An antibody Fv against a DUF806 family protein

The target was a DUF806 family protein, or possibly one domain of it.

Target sequence: MIELPVISVRKLIVAANFDWVDQGNIVTSVLPADIDESVTSILLRDASSEGLAMHGDNMPHALAARVEVQIFFKKDLDVNPLGCKLLAMNMLSQNGWLVDTDRPLSADPDTGQFTATFYVKKKIIY

The site combined helices and loops, and the binder was an antibody Fv, with each chain numbered sequentially.

Starting design: VH: EVQLVESGGGLVQPGGSLRLSCAASGFTFSWSSIHWVRQAPGKGLEWVAEFNLIIGKTYYADSVKGRFTISADTSKNTAYLQMNSLRAEDTAVYYCARTHYNFGGPPHSSGFDYWGQGTLVTVSS VL: DIQMTQSPSSLSASVGDRVTITCRASQSISNWLAWYQQKPGKAPKLLIYSASSLQSGVPSRFSGSRSGTDFTLTISSLQPEDFATYYCQQYVKTPWTFGQGTKVEIK

This is the structural model for those sequences.
């Protein structure tokens, strides 16, 4: 069975053992409105285009997998958010998940909470 | 060429204070972690503290937490270890060492790839 | 804390011998283990990182391997300059713990 792209990316982030996020806060299904602002969280969402890719001349199937990575930094910030984002992007790139789109850091004007968002992609043959 | 040069060691009485420096050159200081590792005479290596300059965070061994403070001045490419409330068991050669981000793995995947020469701290009455 | 248990604590070997030093982690550390060589009066020197990757400038007679939580440093043909103490170190989480060291003496 083909592993879901969000699960593959989550496994890599967990294995990286970043000391600025607990593995229990690396999630794939929590809506942003329910994010606990007292901890840093990483939310992974499928951002793939449509499903299966077919090769014209033979049977290999491919998925153009794309994953949205969002880092919600805790309100009492004790890390450099740009440094954390760059570490995550570089780790995924070195593990075959190329950065597709990178967005500037965002800060909520009311709360000051930083959010980092970027997209990674990989072609998966199955 | 990557270089790390420690200074500031010496003889100090129990309860005293001492500040060590680690002057760095030949690499991008802010893309590294600087560590202090100590070695008591005839003993093994003990990690003491880290300043992860990439994420701006400090870490300490339990044996020194609350007594030692690691800091850095990026304009001088220098890390510091402020040692307070010194005890006889703090007697050691103190090394600074770096980790550099190695692609394809977590932070610190390079191991401690460069070390200074060490500076001796002696805590004795 | 992750404990690193090295064995043996010392060994004697002849020039040309194959030497093996082992290190066991108290829990999974994946591949995040380094090996260091330290000669008397000198700072440690990195030999192997990521369990099996040879640091630049280190002779190819040094190699590292992993089986689960057991890690091995091998010197395929011991040379006179390899007389030293060797340390393993995990770098998966703080505190960054070292093994107690293995002293290698030339017969």
């Amino acid at each position: 069975m083909i592993e879901l792209p969000v699960i593959s990316v989550r496994k890599l982030i967990v294995a990286a053992n970043f000391d600025w996020v607990d593995q229990g806060n690396i999630v794939t299904s929590v809506l942003p409105a329910d994010i606990d602002e007292s901890v840093t969280s990483i939310l992974l969402r499928d951002a793939s285009s449509e499903g299966l890719a077919m090769h014209g001349d033979n049977m290999p199937h491919a998925l153009a997998a794309r994953v949205e990575v969002q880092i919600f930094f805790k309100k009492d910030l004790d890390v450099n958010p740009l440094g954390c984002k760059l570490l995550a992007m570089n780790m995924l790139s070195q593990n075959g998940w190329l950065v597709d789109t990178d967005r500037p850091l965002s800060a909520d004007p009311d709360t000051g909470q930083f959010t980092a968002t970027f997209y990674v992609k990989k072609k998966i043959i199955y | 060429e990557v270089q790390l040069v420690e200074s500031g060691g010496g003889l100090v009485q129990p309860g005293g204070s001492l500040r060590l420096s680690c002057a760095a050159s030949g690499f991008t200081f802010s893309w590294s972690s600087i560590h202090w590792v100590r070695q008591a005479p005839g003993k093994g290596l003990e990690w003491v503290a880290e300043f992860n300059l990439i994420i701006g965070k400090t870490y300490y061994a339990d044996s020194v937490k609350g007594r030692f403070t690691i800091s850095a001045d990026t304009s001088k490419n220098t890390a510091y270890l402020q040692m307070n409330s010194l005890r006889a068991e703090d007697t050691a050669v103190y090394y600074c060492a770096r980790t550099h981000y190695n692609f394809g793995g977590p932070p610190h995947s390079s191991g401690f790839d460069y070390w200074g020469q060490g500076t001796l701290v002696t805590v004795s009455s | 804390d992750i404990q690193m248990t090295q064995s043996p604590s010392s060994l004697s070997a002849s020039v040309g011998d194959r030497v093996t030093i082992t290190c066991r982690a108290s829990q999974s550390i994946s591949n995040w283990l380094a090996w260091y060589q330290q000669k008397p009066g000198k700072a440690p020197k990195l030999l192997i990182y990521s369990a099996s990757s040879l640091q630049s400038g280190v002779p190819s007679r040094f190699s590292g391997s992993r089986s689960g939580t057991d890690f091995t440093l091998t010197i395929s043909s011991l040379q006179p300059e390899d007389f030293a103490t060797y340390y393993c170190q995990q770098y998966v989480k703080t505190p960054w713990t070292f093994g107690q060291g293995t002293k290698v003496e030339i017969k």

The target's helices presented Leu12, Ala15, Ala16 and a stretch from Gly83 to Asn95, while its loops supplied Asn17 to Trp20 and Asp78 to Asn80. All structures and effects here came from computed comparisons, and none was measured.

Round 1. Our model estimated that heavy-chain I34N/N52L/T58A/P107L diminished binding relative to the starting design. Ile34 in CDR-H1 and Asn52 and Thr58 in CDR-H2 had made no stable contact, and Pro107 in CDR-H3 had only grazed the target's Ala16 and Phe18. The variant could not be placed reliably. Losing a rigid proline or an inward-facing hydrophobic residue may have unsettled the loops, but the contacts offered no explanation.

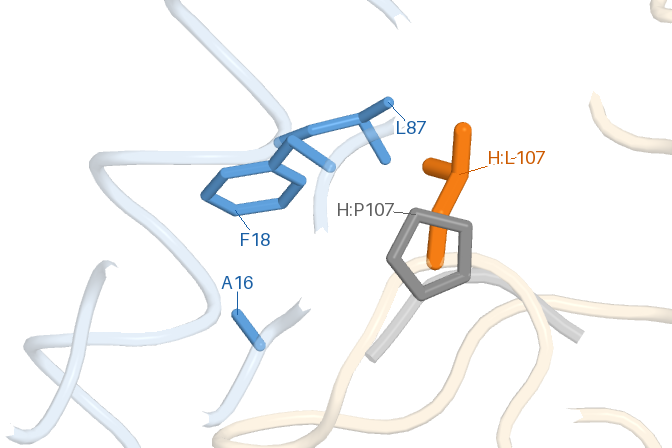
Heavy-chain P107L is overlaid on the earlier pose near target Ala16, Phe18 and Leu87, with the old side chain gray, the new one orange and the target blue. These views use one predicted model apiece and draw its polar contacts as dashes; the description keeps to bonds found in a majority of the models.

Round 2. Under heavy-chain I54W/F103Y, interaction with the target was predicted to be disfavoured. Ile54 in CDR-H2 had rested against the target's Gly83 and Leu87, while Phe103 in CDR-H3 had brushed its Gln94. No dependable pose emerged. A glycine lets a partner approach a helix closely, and tryptophan may have been too bulky there, although the added hydroxyl at 103 could also have mattered.

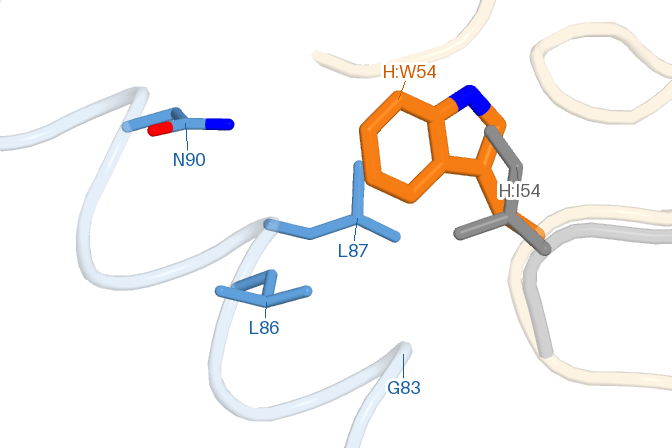
Heavy-chain I54W is shown with target Gly83, Leu86, Leu87 and Asn90.

Round 3. Predicted affinity decreased following heavy-chain I55V/P107L. Ile55 in CDR-H2 had nestled against the target's Trp20, Cys84 and Leu87, and its backbone had hydrogen-bonded to that of target Asn80. Valine is one carbon shorter and might have underfilled this hydrophobic patch. However, the pose was uncertain, and Pro107 had been lost too.

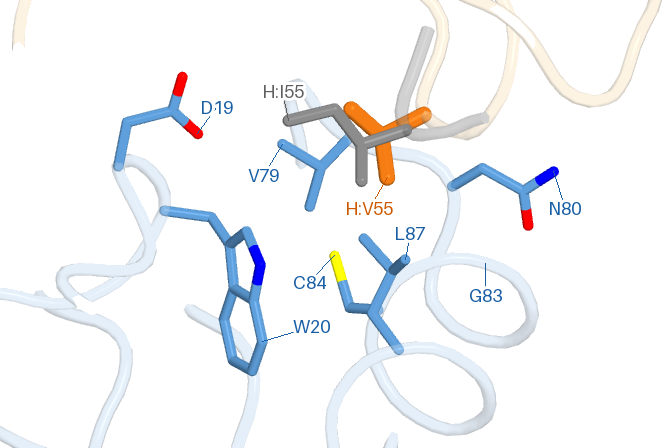
Heavy-chain I55V is overlaid on the earlier pose beside target Trp20, Asn80, Cys84 and Leu87.

Round 4. The heavy-chain I55V/Y59W change was expected to hurt binding. Tyr59 in CDR-H2 had leaned on the target's Asp19 and hydrogen-bonded to it. Tryptophan lacks that hydroxyl, so both replacements threatened existing contacts, and the model settled on no clear arrangement.

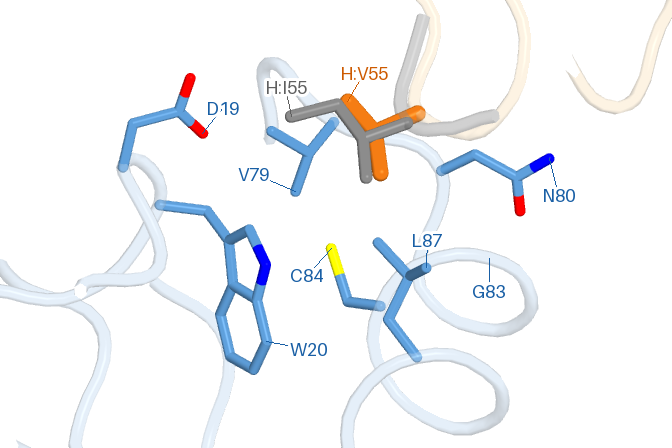
Heavy-chain I55V is superimposed on the earlier pose near target Asp19, Trp20 and Cys84.

Round 5. The model estimated that heavy-chain I55V/F103L weakened binding. Leucine removed an aromatic ring that had scarcely reached the target's Gln94, and the pose was again unresolved. Valine at 55 had now fared poorly with different partners, which cast suspicion on it without isolating its effect. The starting sequence remained the working design.

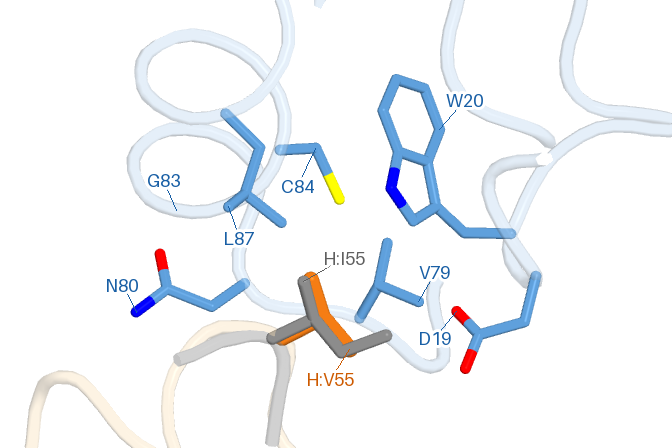
Heavy-chain I55V is shown among target Trp20, Val79, Cys84 and Leu87.

Round 6. With heavy-chain Y101K, the interaction was predicted to be favoured, and this became the working design. Tyr101 in CDR-H3 had packed against the target's Leu87 and Asn90, whereas the lysine held no lasting contact. The binder shifted, and heavy-chain Trp31 in CDR-H1 came to rest on target Leu87. The gain belonged to this single replacement, but it probably arose from the repositioning, since the lysine formed no bond of its own with the target.

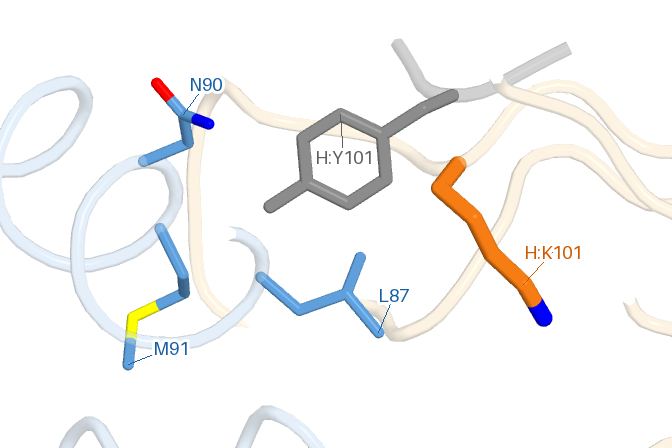
Heavy-chain Y101K is shown beside target Leu87, Asn90 and Met91.

Round 7. Following heavy-chain I54Y/G104L/H108F, computed affinity fell sharply. In CDR-H3, Gly104 had grazed the target's Gln94, and His108 its Ala16 and Phe18. All the new side chains were larger, and no trustworthy pose resulted. An aromatic ring at 54 may again have crowded target Gly83, or leucine may have denied the loop a turn that glycine allowed.

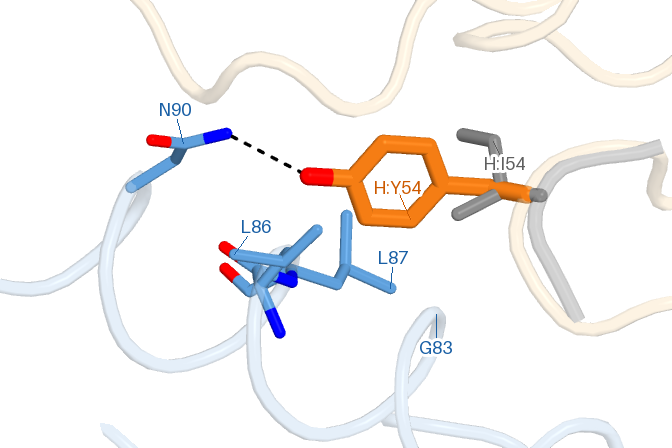
Heavy-chain I54Y is shown facing target Gly83, Leu86, Leu87 and Asn90.

Round 8. The heavy-chain G56D/H108F change was predicted to help binding and was kept. Phe108 settled onto the target's Leu12, Ala15, Ala16 and Asn95, a largely nonpolar surface that plausibly suited it better than histidine. Asp56 in CDR-H2 only skimmed target Asp78 and Asn80. Elsewhere on the heavy chain, Asn52 gained a hydrogen bond to target Asp19, and Phe103 packed against target Leu87 and Met91. Neither replacement was tested alone, but H108F now looked an unlikely culprit for the previous round.

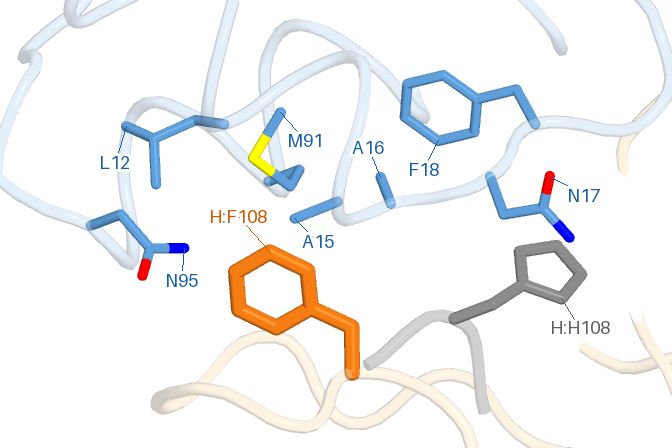
Heavy-chain H108F is shown with target Leu12, Ala15, Ala16 and Asn95.

Round 9. Our model estimated that heavy-chain I55Y with light-chain Y91Q/V92Q greatly diminished binding. Ile55 had been seated against the target's Trp20, Val79 and Cys84. In CDR-L3, Tyr91 had lightly touched target Asn17, and Val92 had made a backbone hydrogen bond to it. The variant found no convincing placement. Glutamine could in principle keep a backbone bond, so an oversized ring at 55 was a reasonable, unproven suspect.

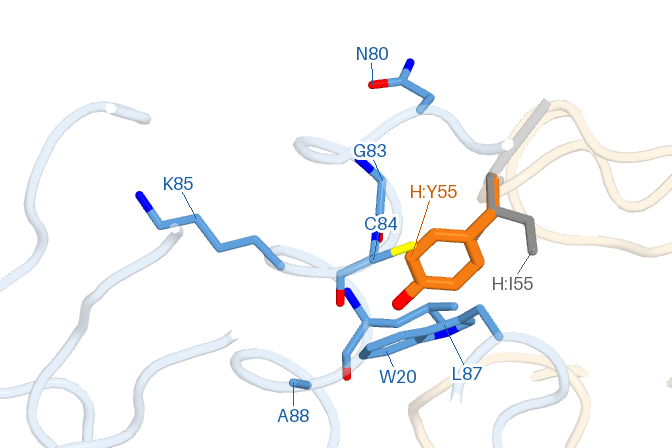
Heavy-chain I55Y is overlaid on the earlier pose near target Trp20, Gly83, Cys84 and Leu87.

Round 10. Under heavy-chain Y59K/G105L/F108S with light-chain W96Y, binding was predicted to be favoured, and all four were carried forward. Lys59 turned a hydrogen bond with the target's Asp19 into a salt bridge, a natural pairing of opposite charges. Leu105 in CDR-H3 packed on target Asn95, which glycine had merely brushed. Ser108 gave up the phenylalanine's packing, and position 96 in CDR-L3 had no stable contact before or after. On the heavy chain, Ile55 reached target Gly83, Phe103 moved its backbone bond from target Asn95 to Gln94, and Gly104 bonded to Asn95. These gains apparently outweighed the losses, which included the bond from heavy-chain Asn52 to target Asp19.

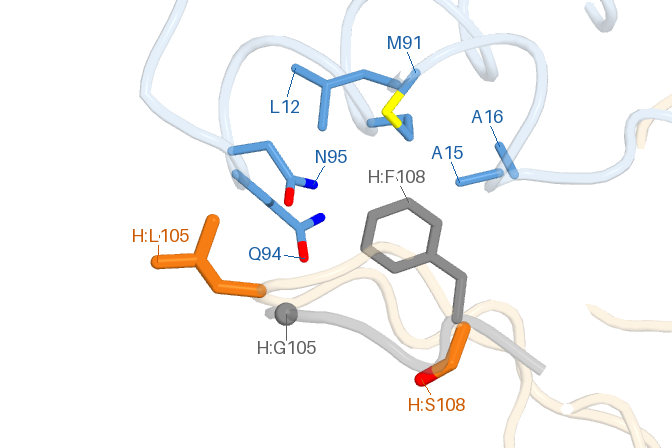
Heavy-chain F108S/G105L is shown near target Leu12, Ala15, Ala16 and Asn95.

Round 11. Modelled affinity dropped steeply following heavy-chain I55T/D56M/L105R/P107V. By then Pro107 lay against the target's Leu12, Ala15, Ala16, Met91 and Asn95, so replacing it risked both packing and loop shape. Threonine brought a hydroxyl to the hydrophobic seat of Ile55, arginine put a charge where Leu105 had packed, and methionine replaced the peripheral Asp56. With no reliable pose, the blame could not be divided.

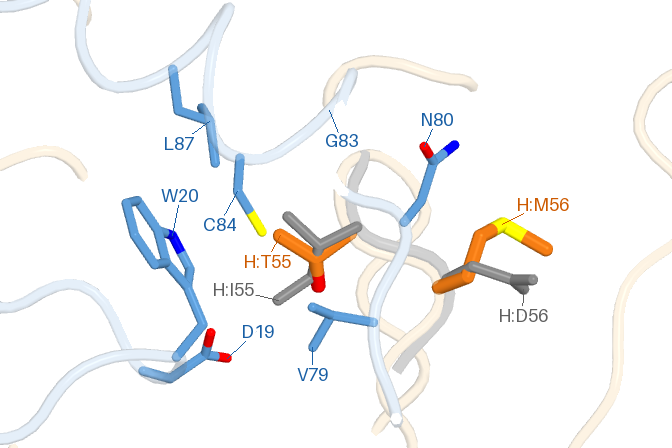
Heavy-chain I55T/D56M is shown with target Trp20, Val79, Asn80 and Cys84.

Round 12. The heavy-chain W31L/K101M/F103M/P106K change was predicted to hurt binding badly. Trp31 had covered the target's Leu86, Leu87 and Asn90, but leucine held none of them. Phe103 had spanned target Phe18, Leu87, Met91 and Gln94, while methionine only grazed Leu86. The binder shifted, with Met101 lying on target Leu86 and Asn90 instead of Leu87, where Lys101 had by then settled, and Lys106 in CDR-H3 making only glancing contact. The salt bridge from heavy-chain Lys57 to target Asp78 also broke. Losing the broad aromatic faces probably loosened the grip on this helix.

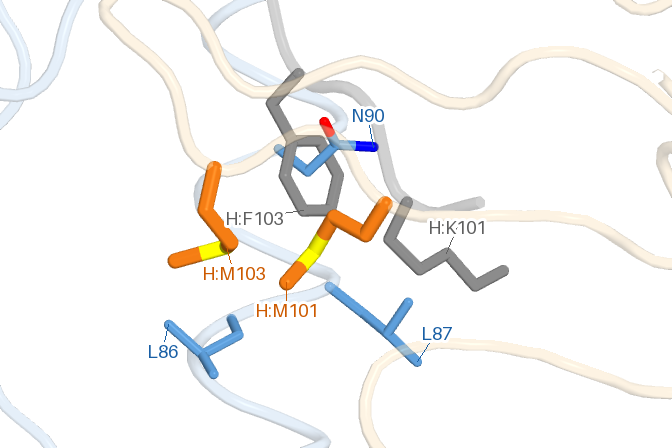
Heavy-chain F103M/K101M is shown near target Leu86, Leu87 and Asn90, with the old binder laid onto the new pose.

Round 13. The model estimated that heavy-chain D56S/H100L/K101Y/L105G reduced binding. Ser56 stayed peripheral, Leu100 in CDR-H3 made no steady contact, and Tyr101 packed on the target's Leu87 as lysine had. Gly105, however, lost the leucine's contact with target Asn95. Heavy-chain Gly104 also lost its bond to that residue, and Pro107 slipped off target Leu12 and Met91. Leu105 may therefore have been bracing the loop tip.

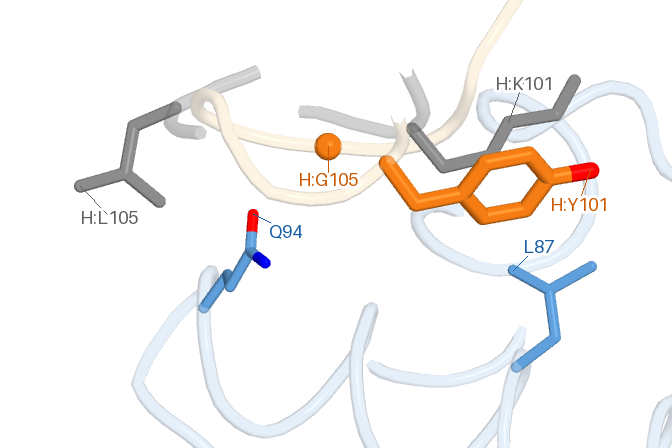
Heavy-chain L105G/K101Y is shown near target Leu87 and Gln94, with the old binder laid onto the new pose.

Round 14. With heavy-chain K101Y/P106G and light-chain W32I, the interaction was predicted to be favoured, giving a new working design. Tyr101 kept the contact with the target's Leu87, and Gly106, like proline, just brushed target Asn95. Ile32 in CDR-L1 stayed on target Asn17 but gave up Ala16. The heavy-chain backbone bonds swapped partners, Phe103 now bonding to target Asn95 and Gly104 to Gln94, while Phe103 left target Phe18. A more flexible residue at 106 may have allowed this, though the contacts did not clearly explain the gain. The return of tyrosine suggested that the benefit of Lys101 had depended on its surroundings.

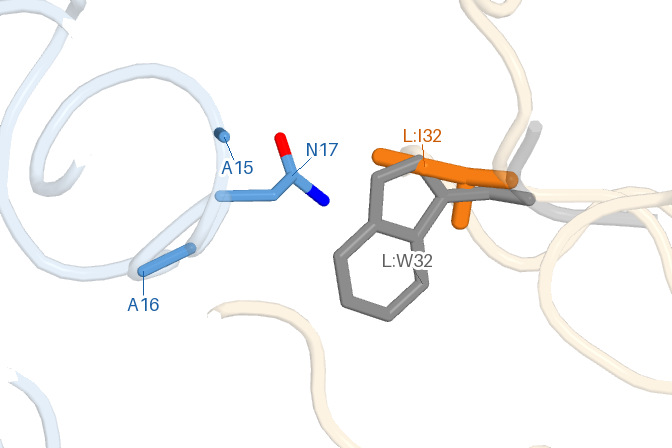
Light-chain W32I is shown beside target Ala15, Ala16 and Asn17.

Round 15. Predicted affinity decreased greatly following heavy-chain W31R/I54T/S108T. Arg31 barely reached the target's Asn90, abandoning the tryptophan's hold on Leu86 and Leu87. Thr54 kept target Leu87 but lost Gly83, and Thr108, like serine, hardly touched the target. Putting charged and polar groups against a hydrophobic helix face was the likeliest cost.

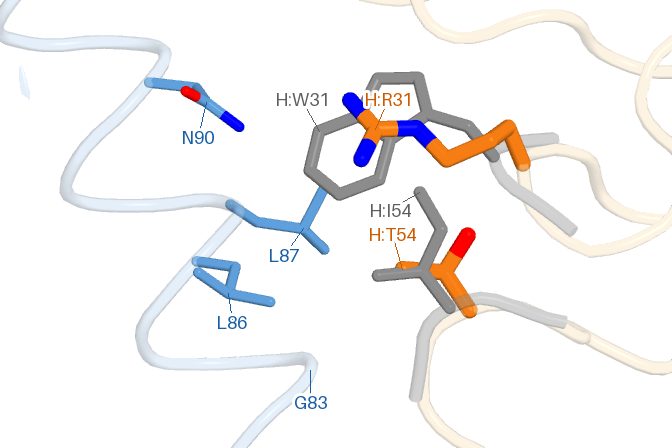
Heavy-chain I54T/W31R is shown with target Gly83, Leu86, Leu87 and Asn90.

The best design was that of round 14, with a confidently modelled interface and far better predicted binding than the start. It carried heavy-chain G56D/Y59K/G105L/P106G/H108S and light-chain W32I/W96Y.

Final design: VH: EVQLVESGGGLVQPGGSLRLSCAASGFTFSWSSIHWVRQAPGKGLEWVAEFNLIIDKTKYADSVKGRFTISADTSKNTAYLQMNSLRAEDTAVYYCARTHYNFGLGPSSSGFDYWGQGTLVTVSS VL: DIQMTQSPSSLSASVGDRVTITCRASQSISNILAWYQQKPGKAPKLLIYSASSLQSGVPSRFSGSRSGTDFTLTISSLQPEDFATYYCQQYVKTPYTFGQGTKVEIK

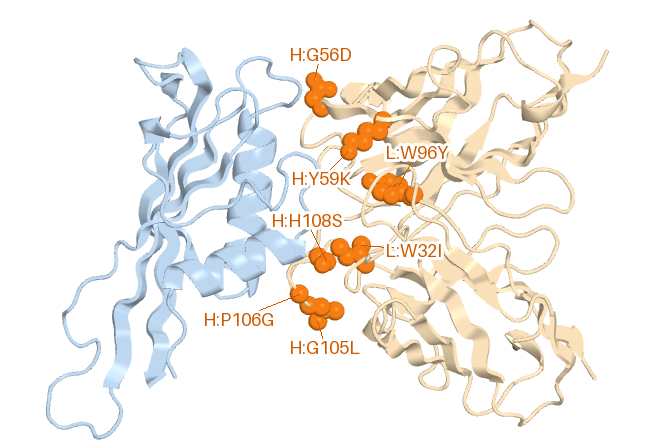
The final complex is shown with the target pale blue, the binder pale orange and the side chains that differ from the start as orange spheres.

So what did this target want? The predictions favoured hydrophobic cover for the helix around its Leu87, supplied by heavy-chain Trp31, Ile54, Tyr101 and Phe103. They favoured heavy-chain Ile55 against target Trp20, Val79 and Cys84, with a backbone bond to Asn80, and heavy-chain Pro107 against target Leu12, Ala15 and Met91. At the polar rim, heavy-chain Lys57 and Lys59 paired with target Asp78 and Asp19, although heavy-chain Glu50 remained close to the like charge of Asp19. Backbone hydrogen bonds tied CDR-H3 to target Gln94 and Asn95, and light-chain Val92 to target Asn17.

On the heavy chain, the predictions argued against larger, smaller or polar substitutes for Ile54 and Ile55, and against replacing Trp31, Phe103 or Pro107, while positions 101 and 108 were more forgiving. Because those substitutions came in combinations, the warnings remained inferences.